Mutating a minibinder against a bacterial ABM domain-containing protein

The target is a bacterial ABM domain-containing protein: MGWIEAVHLRAYSRLERDEAVSAFHQLTAPDHEKDLGGIELFRDIALDNDLCVCIHWRGEAPRRGKSNLGLQLAAAFSEFGQINYSVWTREGRVASKARSTHGKGAI

The starting 72-residue minibinder is: MRVELSPRAADRISDKLLPLIEEAVRRGDFSALPSRVPVVVRGRRRTYLVAYASVSEDEVEIFLIIPRRAAD

A model of the two together, with the target as the first chain:
Amino acid sequence: MGWIEAVHLRAYSRLERDEAVSAFHQLTAPDHEKDLGGIELFRDIALDNDLCVCIHWRGEAPRRGKSNLGLQLAAAFSEFGQINYSVWTREGRVASKARSTHGKGAI
Amino acid sequence: MRVELSPRAADRISDKLLPLIEEAVRRGDFSALPSRVPVVVRGRRRTYLVAYASVSEDEVEIFLIIPRRAAD
């Protein structure tokens, strides 16, 4: 069903954190990455200088485990701090009960 | 090698940066390595990292340009 790359950044300082956020907002997903589902930025609620760029892919993970896009982003974002880069494929899923369903559309 | 700029990368290209990217294309910097690391583009006062995705053997798309930290 898909796989995820997580580029975790611990920025050197608040300045570098802010610069990383700014760089992310300049990013446009490449038009020619056919299996790319999206790229999101997350900020750690507790650790002010920790960010995660999460890349969502359709299809199967590559044999190397890391995409060229993920490697490019990790290398670029390493200018702002320390990188921990990991790749995830779904091992299982437990569906939540129908929270996204029927009664919430009007409310 | 043909280099395509994403809309946001195109919006951030200054008159000073575009010639540097064109020179890097002429040097073969975008085709000399696998598309696993950004191309380093050196200007007079700044160095930039240019992240790209390969479209084909002869075309890349630049999707992010950031200034590199200054070496002191």

Every structure and binding call here comes from prediction, and none from measurement.

The first mutant carries E4H and P38Q. Binder E4 sits near the like-charged target D31, while P38, in a binder loop, rests against target Q72, A75 and A76. Is predicted binding worse or better than for the incumbent, the best design so far, which for now is the starting one?

Result: Worse. The mutant cannot be placed reliably on the target. A flexible, polar glutamine may suit the alanine patch less than proline does, but either mutation could be responsible.

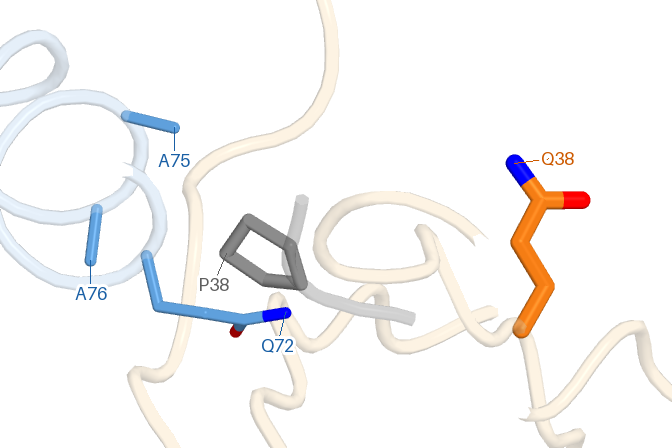
P38Q laid onto the earlier design's pose near target Q72, A75 and A76, with the old side chain gray, the new one orange and target residues blue. Throughout, dashed lines are the polar contacts of just the one model drawn; only those that persist from model to model count as bonds in the text.

P38V changes that same proline on its own. In which direction does it shift predicted affinity?

Result: Downward, again without a dependable pose. Valine is small and nonpolar too, so proline's ring shape or its restraint on the loop probably matters.

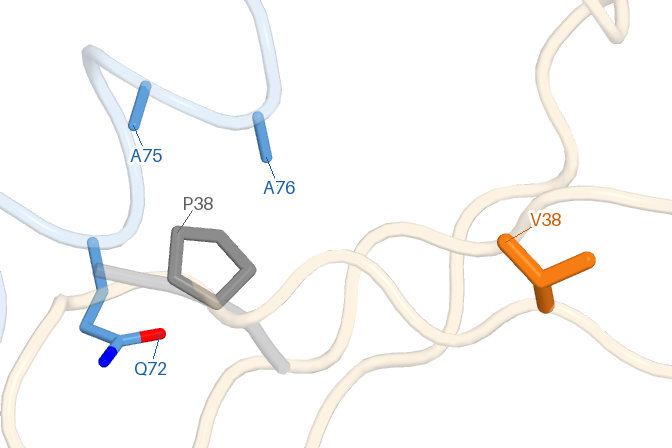
P38V laid onto the earlier design's pose, with target Q72, A75 and A76.

Binder Y52 hydrogen-bonds to target Q72 through its backbone, and L64 lies against target A23, Q26 and L27. Do Y52H and L64E together damage the interface?

Result: Yes, binding likely suffers, and no trustworthy pose emerges. Putting a charge on a largely nonpolar patch is a plausible cause, though the histidine may contribute.

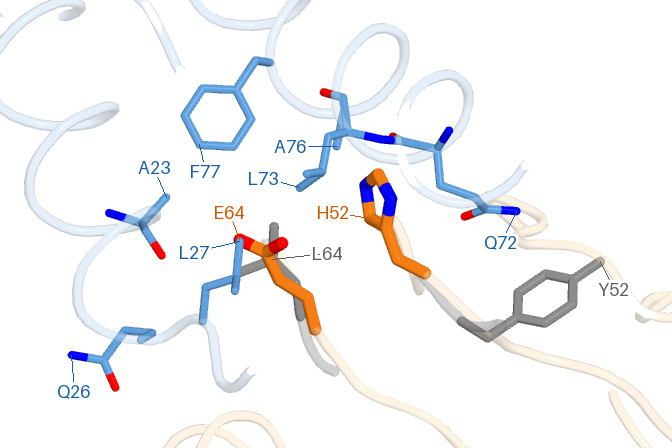
L64E and Y52H laid onto the earlier design's pose, with target A23, Q26, L27, Q72, L73, A76 and F77.

V55, on the binder's third strand, touches target H32. Is predicted binding gained or reduced with V55M?

Result: Reduced, with the binder's placement left uncertain. A short, branched valine favors strand geometry, and the longer methionine may fit less neatly beside the histidine.

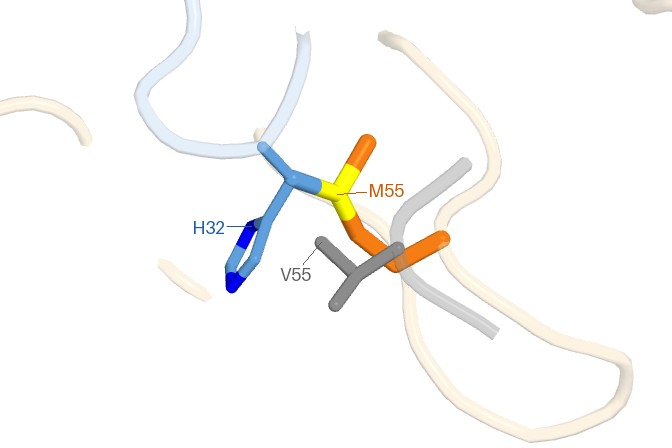
V55M beside target H32.

On the same strand, binder A53 contacts target P30. True or false: relative to the incumbent, A53V would favor binding.

Result: True, the prediction improves. Valine keeps P30 and also reaches target L69, apparently filling nonpolar space that alanine leaves open. This mutant becomes the incumbent.

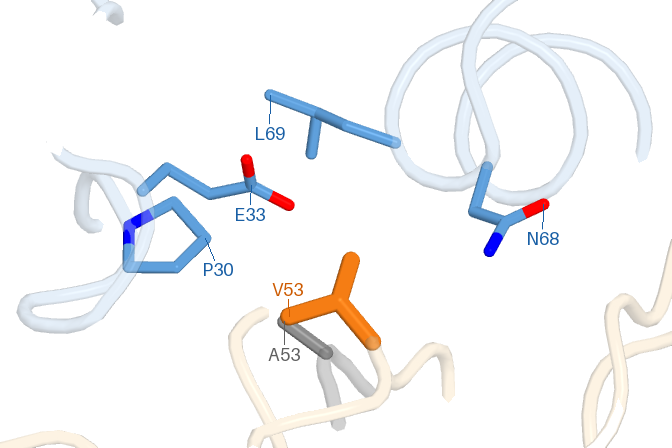
A53V with target P30, E33, N68 and L69.

E61, on the binder's fourth strand, lies against target P30 and H32 and hydrogen-bonds to the backbone of D31 and H32, despite sharing D31's charge. Is predicted binding worse or better with E61D?

Result: Much worse, and the model settles on no reliable pose. Aspartate keeps the charge but is one carbon shorter, which suggests that reaching the target backbone takes glutamate's length.

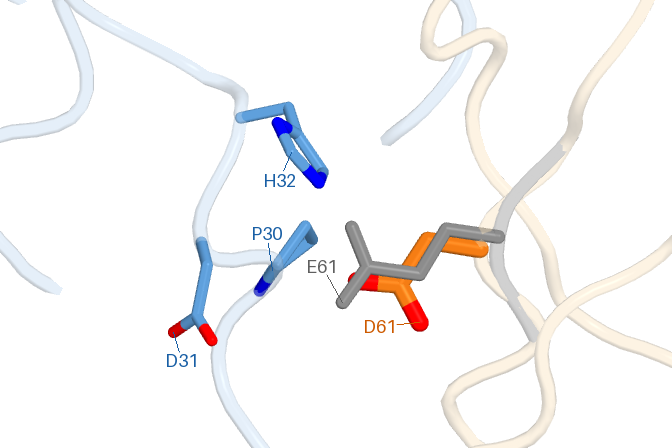
E61D with target P30, D31 and H32.

In the incumbent, binder E4 hydrogen-bonds to target H32, and R36 leans on target L71. Which way do E4S and R36Y together move affinity?

Result: Affinity likely drops sharply. Serine may be too short to reach H32, or tyrosine may be awkward in the loop, but without a credible pose the contacts cannot say which.

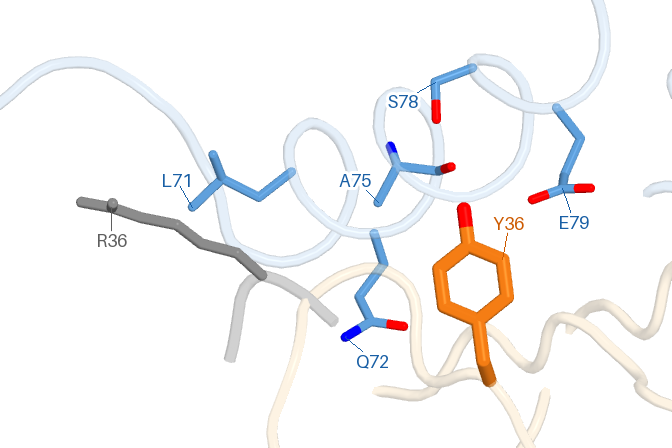
R36Y laid onto the earlier design's pose, with target L71, Q72, A75, S78 and E79.

Binder R68 rests against target E79 and forms a salt bridge with it. Does R68N damage the interface?

Result: Yes, predicted binding suffers badly, and the pose becomes unreliable. Short, neutral asparagine cannot form a salt bridge, so this acidic part of the target seems to need a long, positive partner.

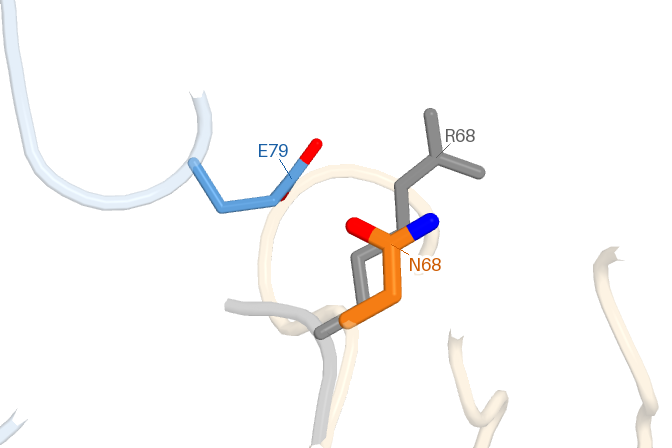
R68N near target E79.

E4Y, on its own, replaces the binder glutamate that hydrogen-bonds to target H32. Is predicted binding gained or reduced?

Result: Gained. Tyrosine hydrogen-bonds to target D31 and lies against both D31 and H32, while the contact with target T28 passes from binder S6 to A9. Losing a negative charge near D31 may help, but the histidine and serine mutants lost it too and fared poorly, albeit alongside other mutations. Tyrosine's broad ring and far-reaching hydroxyl are the likelier explanation. E4Y joins A53V in the incumbent.

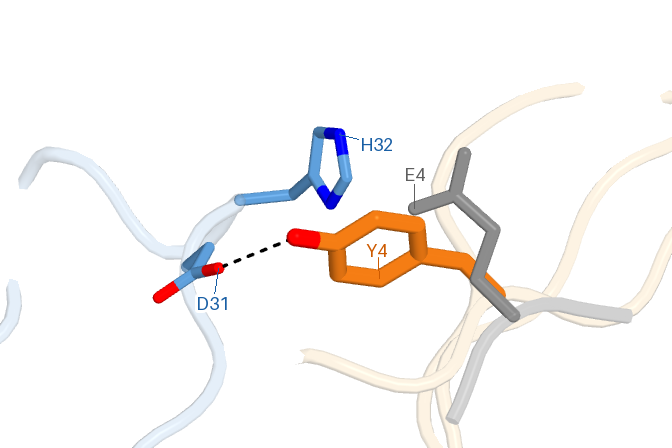
E4Y with target D31 and H32.

Binder R36 touches target L71, while T47 has no lasting contact with the target. True or false: R36D with T47R would favor binding.

Result: True, according to the prediction. D36 still touches L71, and R47 makes a salt bridge with target E79. Binder R68 also gains salt bridges to target E16 and E19 and a contact with F80. Better charge pairing with these glutamates is a reasonable explanation, although neither mutation is tested alone. Both are carried forward.

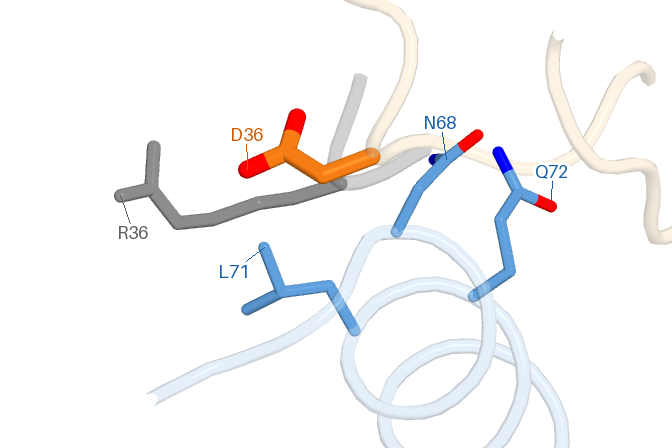
R36D with target N68, L71 and Q72.

A9, in the binder's first helix, touches target T28, and A70, near the binder's end, makes no steady contact. Is predicted binding worse or better with A9I and A70L?

Result: Neither; it is about the same. I9 still touches T28, and L70 finds no partner. Binder R8 picks up T28, while L64 loses target F77 and R68 loses its bridge to target E16. The added bulk seems to bring no net benefit, and the incumbent stays.

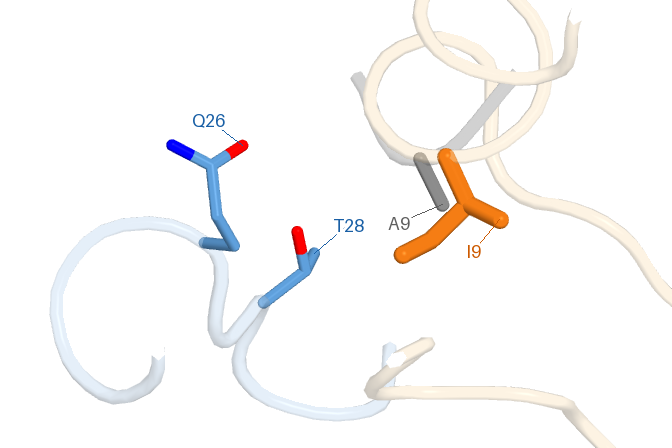
A9I with target Q26 and T28.

Binder E61 now lies against target P30 and D31, hydrogen-bonding to H32 and to the backbone of D31 and H32. In which direction does E61T shift affinity?

Result: Steeply downward in the prediction, with no dependable placement. Threonine removes the charge clash with D31 but, like aspartate, is short. Both results suggest that glutamate's hydrogen bonds are worth more than the repulsion costs.

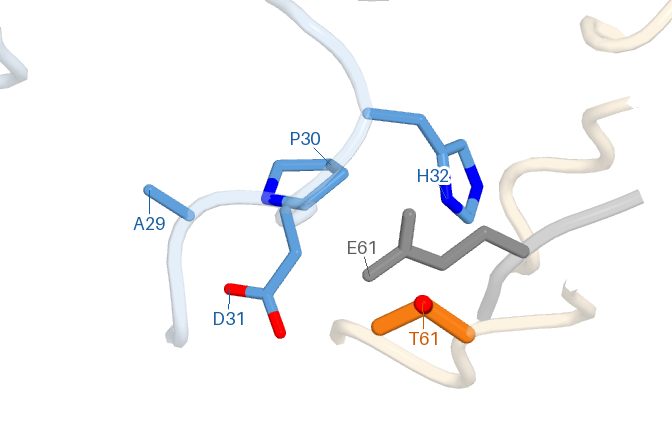
E61T with target A29, P30, D31 and H32.

Binder F63 nestles among target L27, P30, L69, Q72 and L73, and its backbone hydrogen-bonds to T28. Does F63Y damage the interface?

Result: Yes, binding likely suffers greatly. Tyrosine keeps L27, P30, L69 and the backbone-to-backbone bond with T28, but loses Q72 and L73. Contacts shift elsewhere too, with binder Y4 no longer lying against target D31 and S35 losing its bond to target N68. This mostly nonpolar pocket probably cannot accommodate the extra hydroxyl, so the ring sits differently.

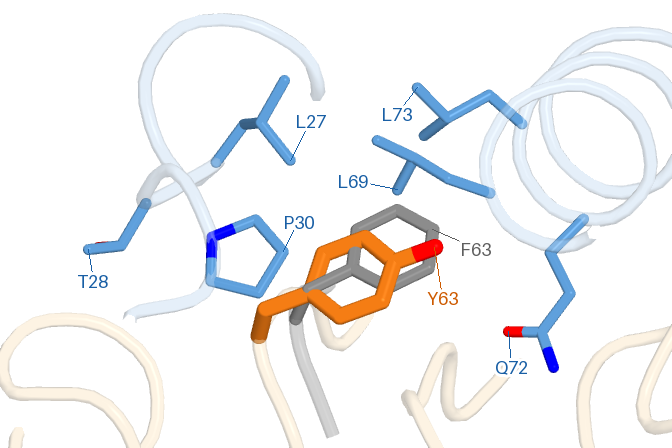
F63Y with target L27, T28, P30, L69, Q72 and L73.

In the binder's first helix, R8 only grazes target T28 and A29, while R12 lies against target Q26 and hydrogen-bonds to it. Is predicted binding gained or reduced with R8K and R12Q?

Result: Reduced. Q12 still touches Q26 but loses the hydrogen bond. K8 contacts Q26 and bonds to the backbone of target H25, while binder A9 loses T28. The shorter glutamine may be the problem, though this pair alone cannot show it.

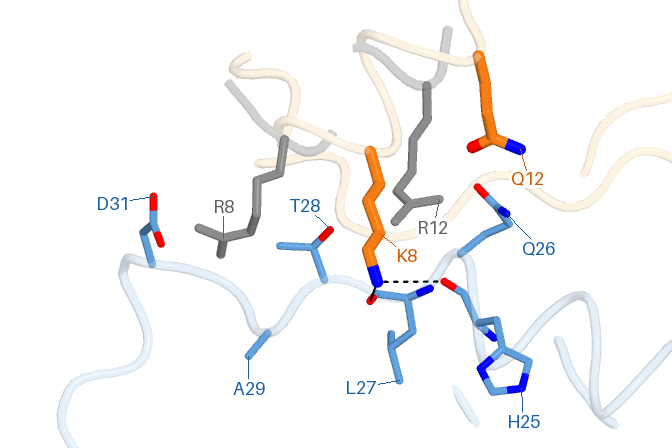
R12Q and R8K with target H25, Q26, L27, T28, A29 and D31.

Now R8K comes alone, replacing just that lightly engaged arginine. True or false: it would favor binding.

Result: False; predicted binding is essentially unaffected, and the incumbent stays. K8 touches target T28, and binder R68 loses its bridge to target E16. Since lysine is tolerated here, the previous mutant's decline probably comes from R12Q, alone or in combination.

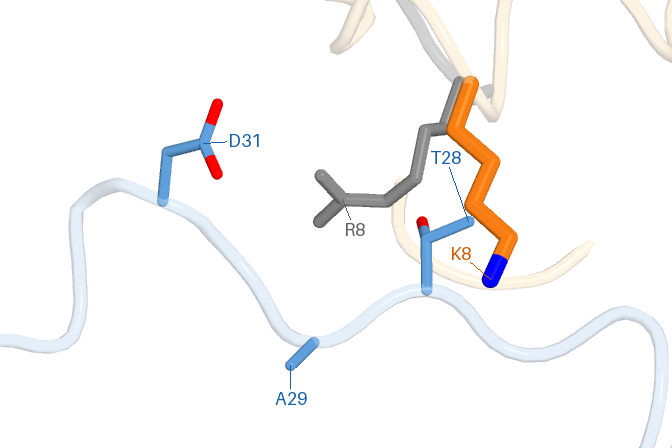
R8K with target T28, A29 and D31.

Binder G28 has no steady target contact, and S35 makes backbone hydrogen bonds with target N68 and Q72. Is predicted binding worse or better with G28K and S35D?

Result: Worse. K28 finds no partner, D35 keeps only the bond to Q72, and binder S54 also loses its backbone bond to N68. Either mutation could alter the loop's shape, which may be what loosens the hold on N68.

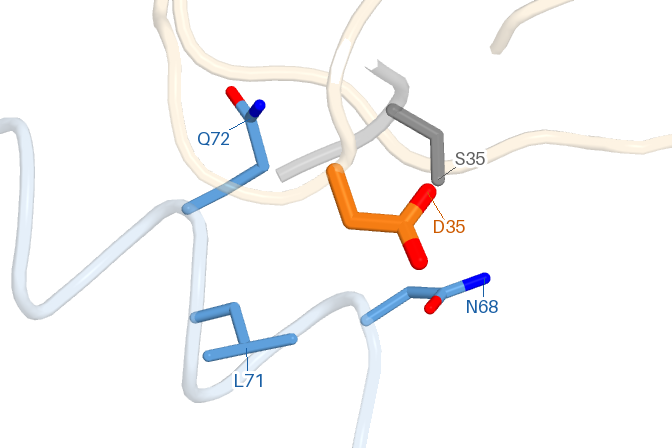
S35D with target N68, L71 and Q72.

Binder V53 sits against target P30, N68 and L69, while D72, the binder's last residue, makes no lasting contact. Which way do V53Q and D72R move affinity?

Result: Affinity likely falls a long way. Q53 gives up valine's contacts to lie against target E33 and hydrogen-bond with it, and R72 has no steady partner. The binder's A9, S54 and R68 lose their links to target T28, N68 and E16 respectively, though S6 picks up T28. Vacating the nonpolar spot is the likeliest cause, in keeping with the gain from A53V, but D72R cannot be excluded.

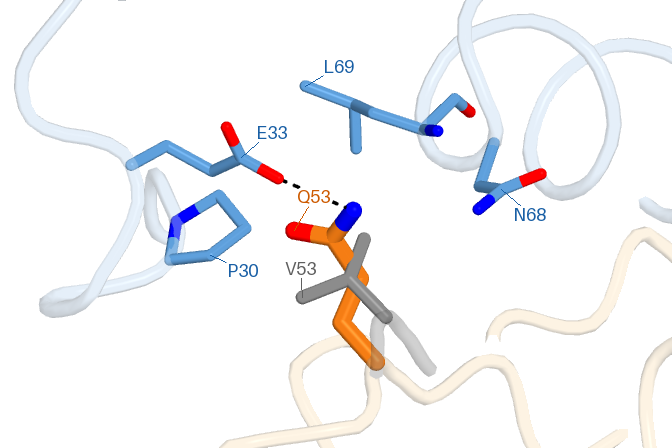
V53Q with target P30, E33, N68 and L69.

The best design overall carries E4Y, R36D, T47R and A53V. It is predicted to bind far better than the starting design, with a confidently modelled interface: MRVYLSPRAADRISDKLLPLIEEAVRRGDFSALPSDVPVVVRGRRRRYLVAYVSVSEDEVEIFLIIPRRAAD

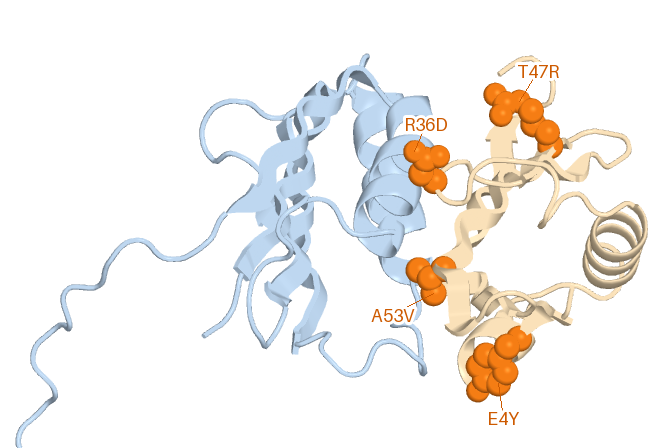
The whole final complex, with the target pale blue, the binder pale orange and side chains that differ from the start as orange spheres.

For this target, the predictions favor a nonpolar center, with binder F63 in the pocket lined by target L27, P30, L69 and L73, and V53 against P30 and L69. Binder L64 and I66 extend that surface toward target F77 and F80, and proline at binder position 38 suits target A75 and A76.

Around the center, they favor specific reach and charge. At target D31 and H32, that means the binder's tyrosine at 4, compact valine at 55 and full-length glutamate at 61. Binder R12 supplies a hydrogen bond to target Q26, and arginines at 47, 68 and 69 meet the acidic patch of target E16, E19 and E79. Backbone bonds from the binder's loop and third strand to target N68 and Q72 also look worth preserving.

The predictions argue against a hydroxyl on the binder's ring at 63, shorter side chains at 61 or 68, and replacing P38 or V55 with the residues tried. Less certainly, since the evidence comes from paired mutations, they discourage polar residues at 53 and 64 and glutamine at 12. Binder positions 8, 9 and 70 appear tolerant, but the changes tried there bring no predicted gain.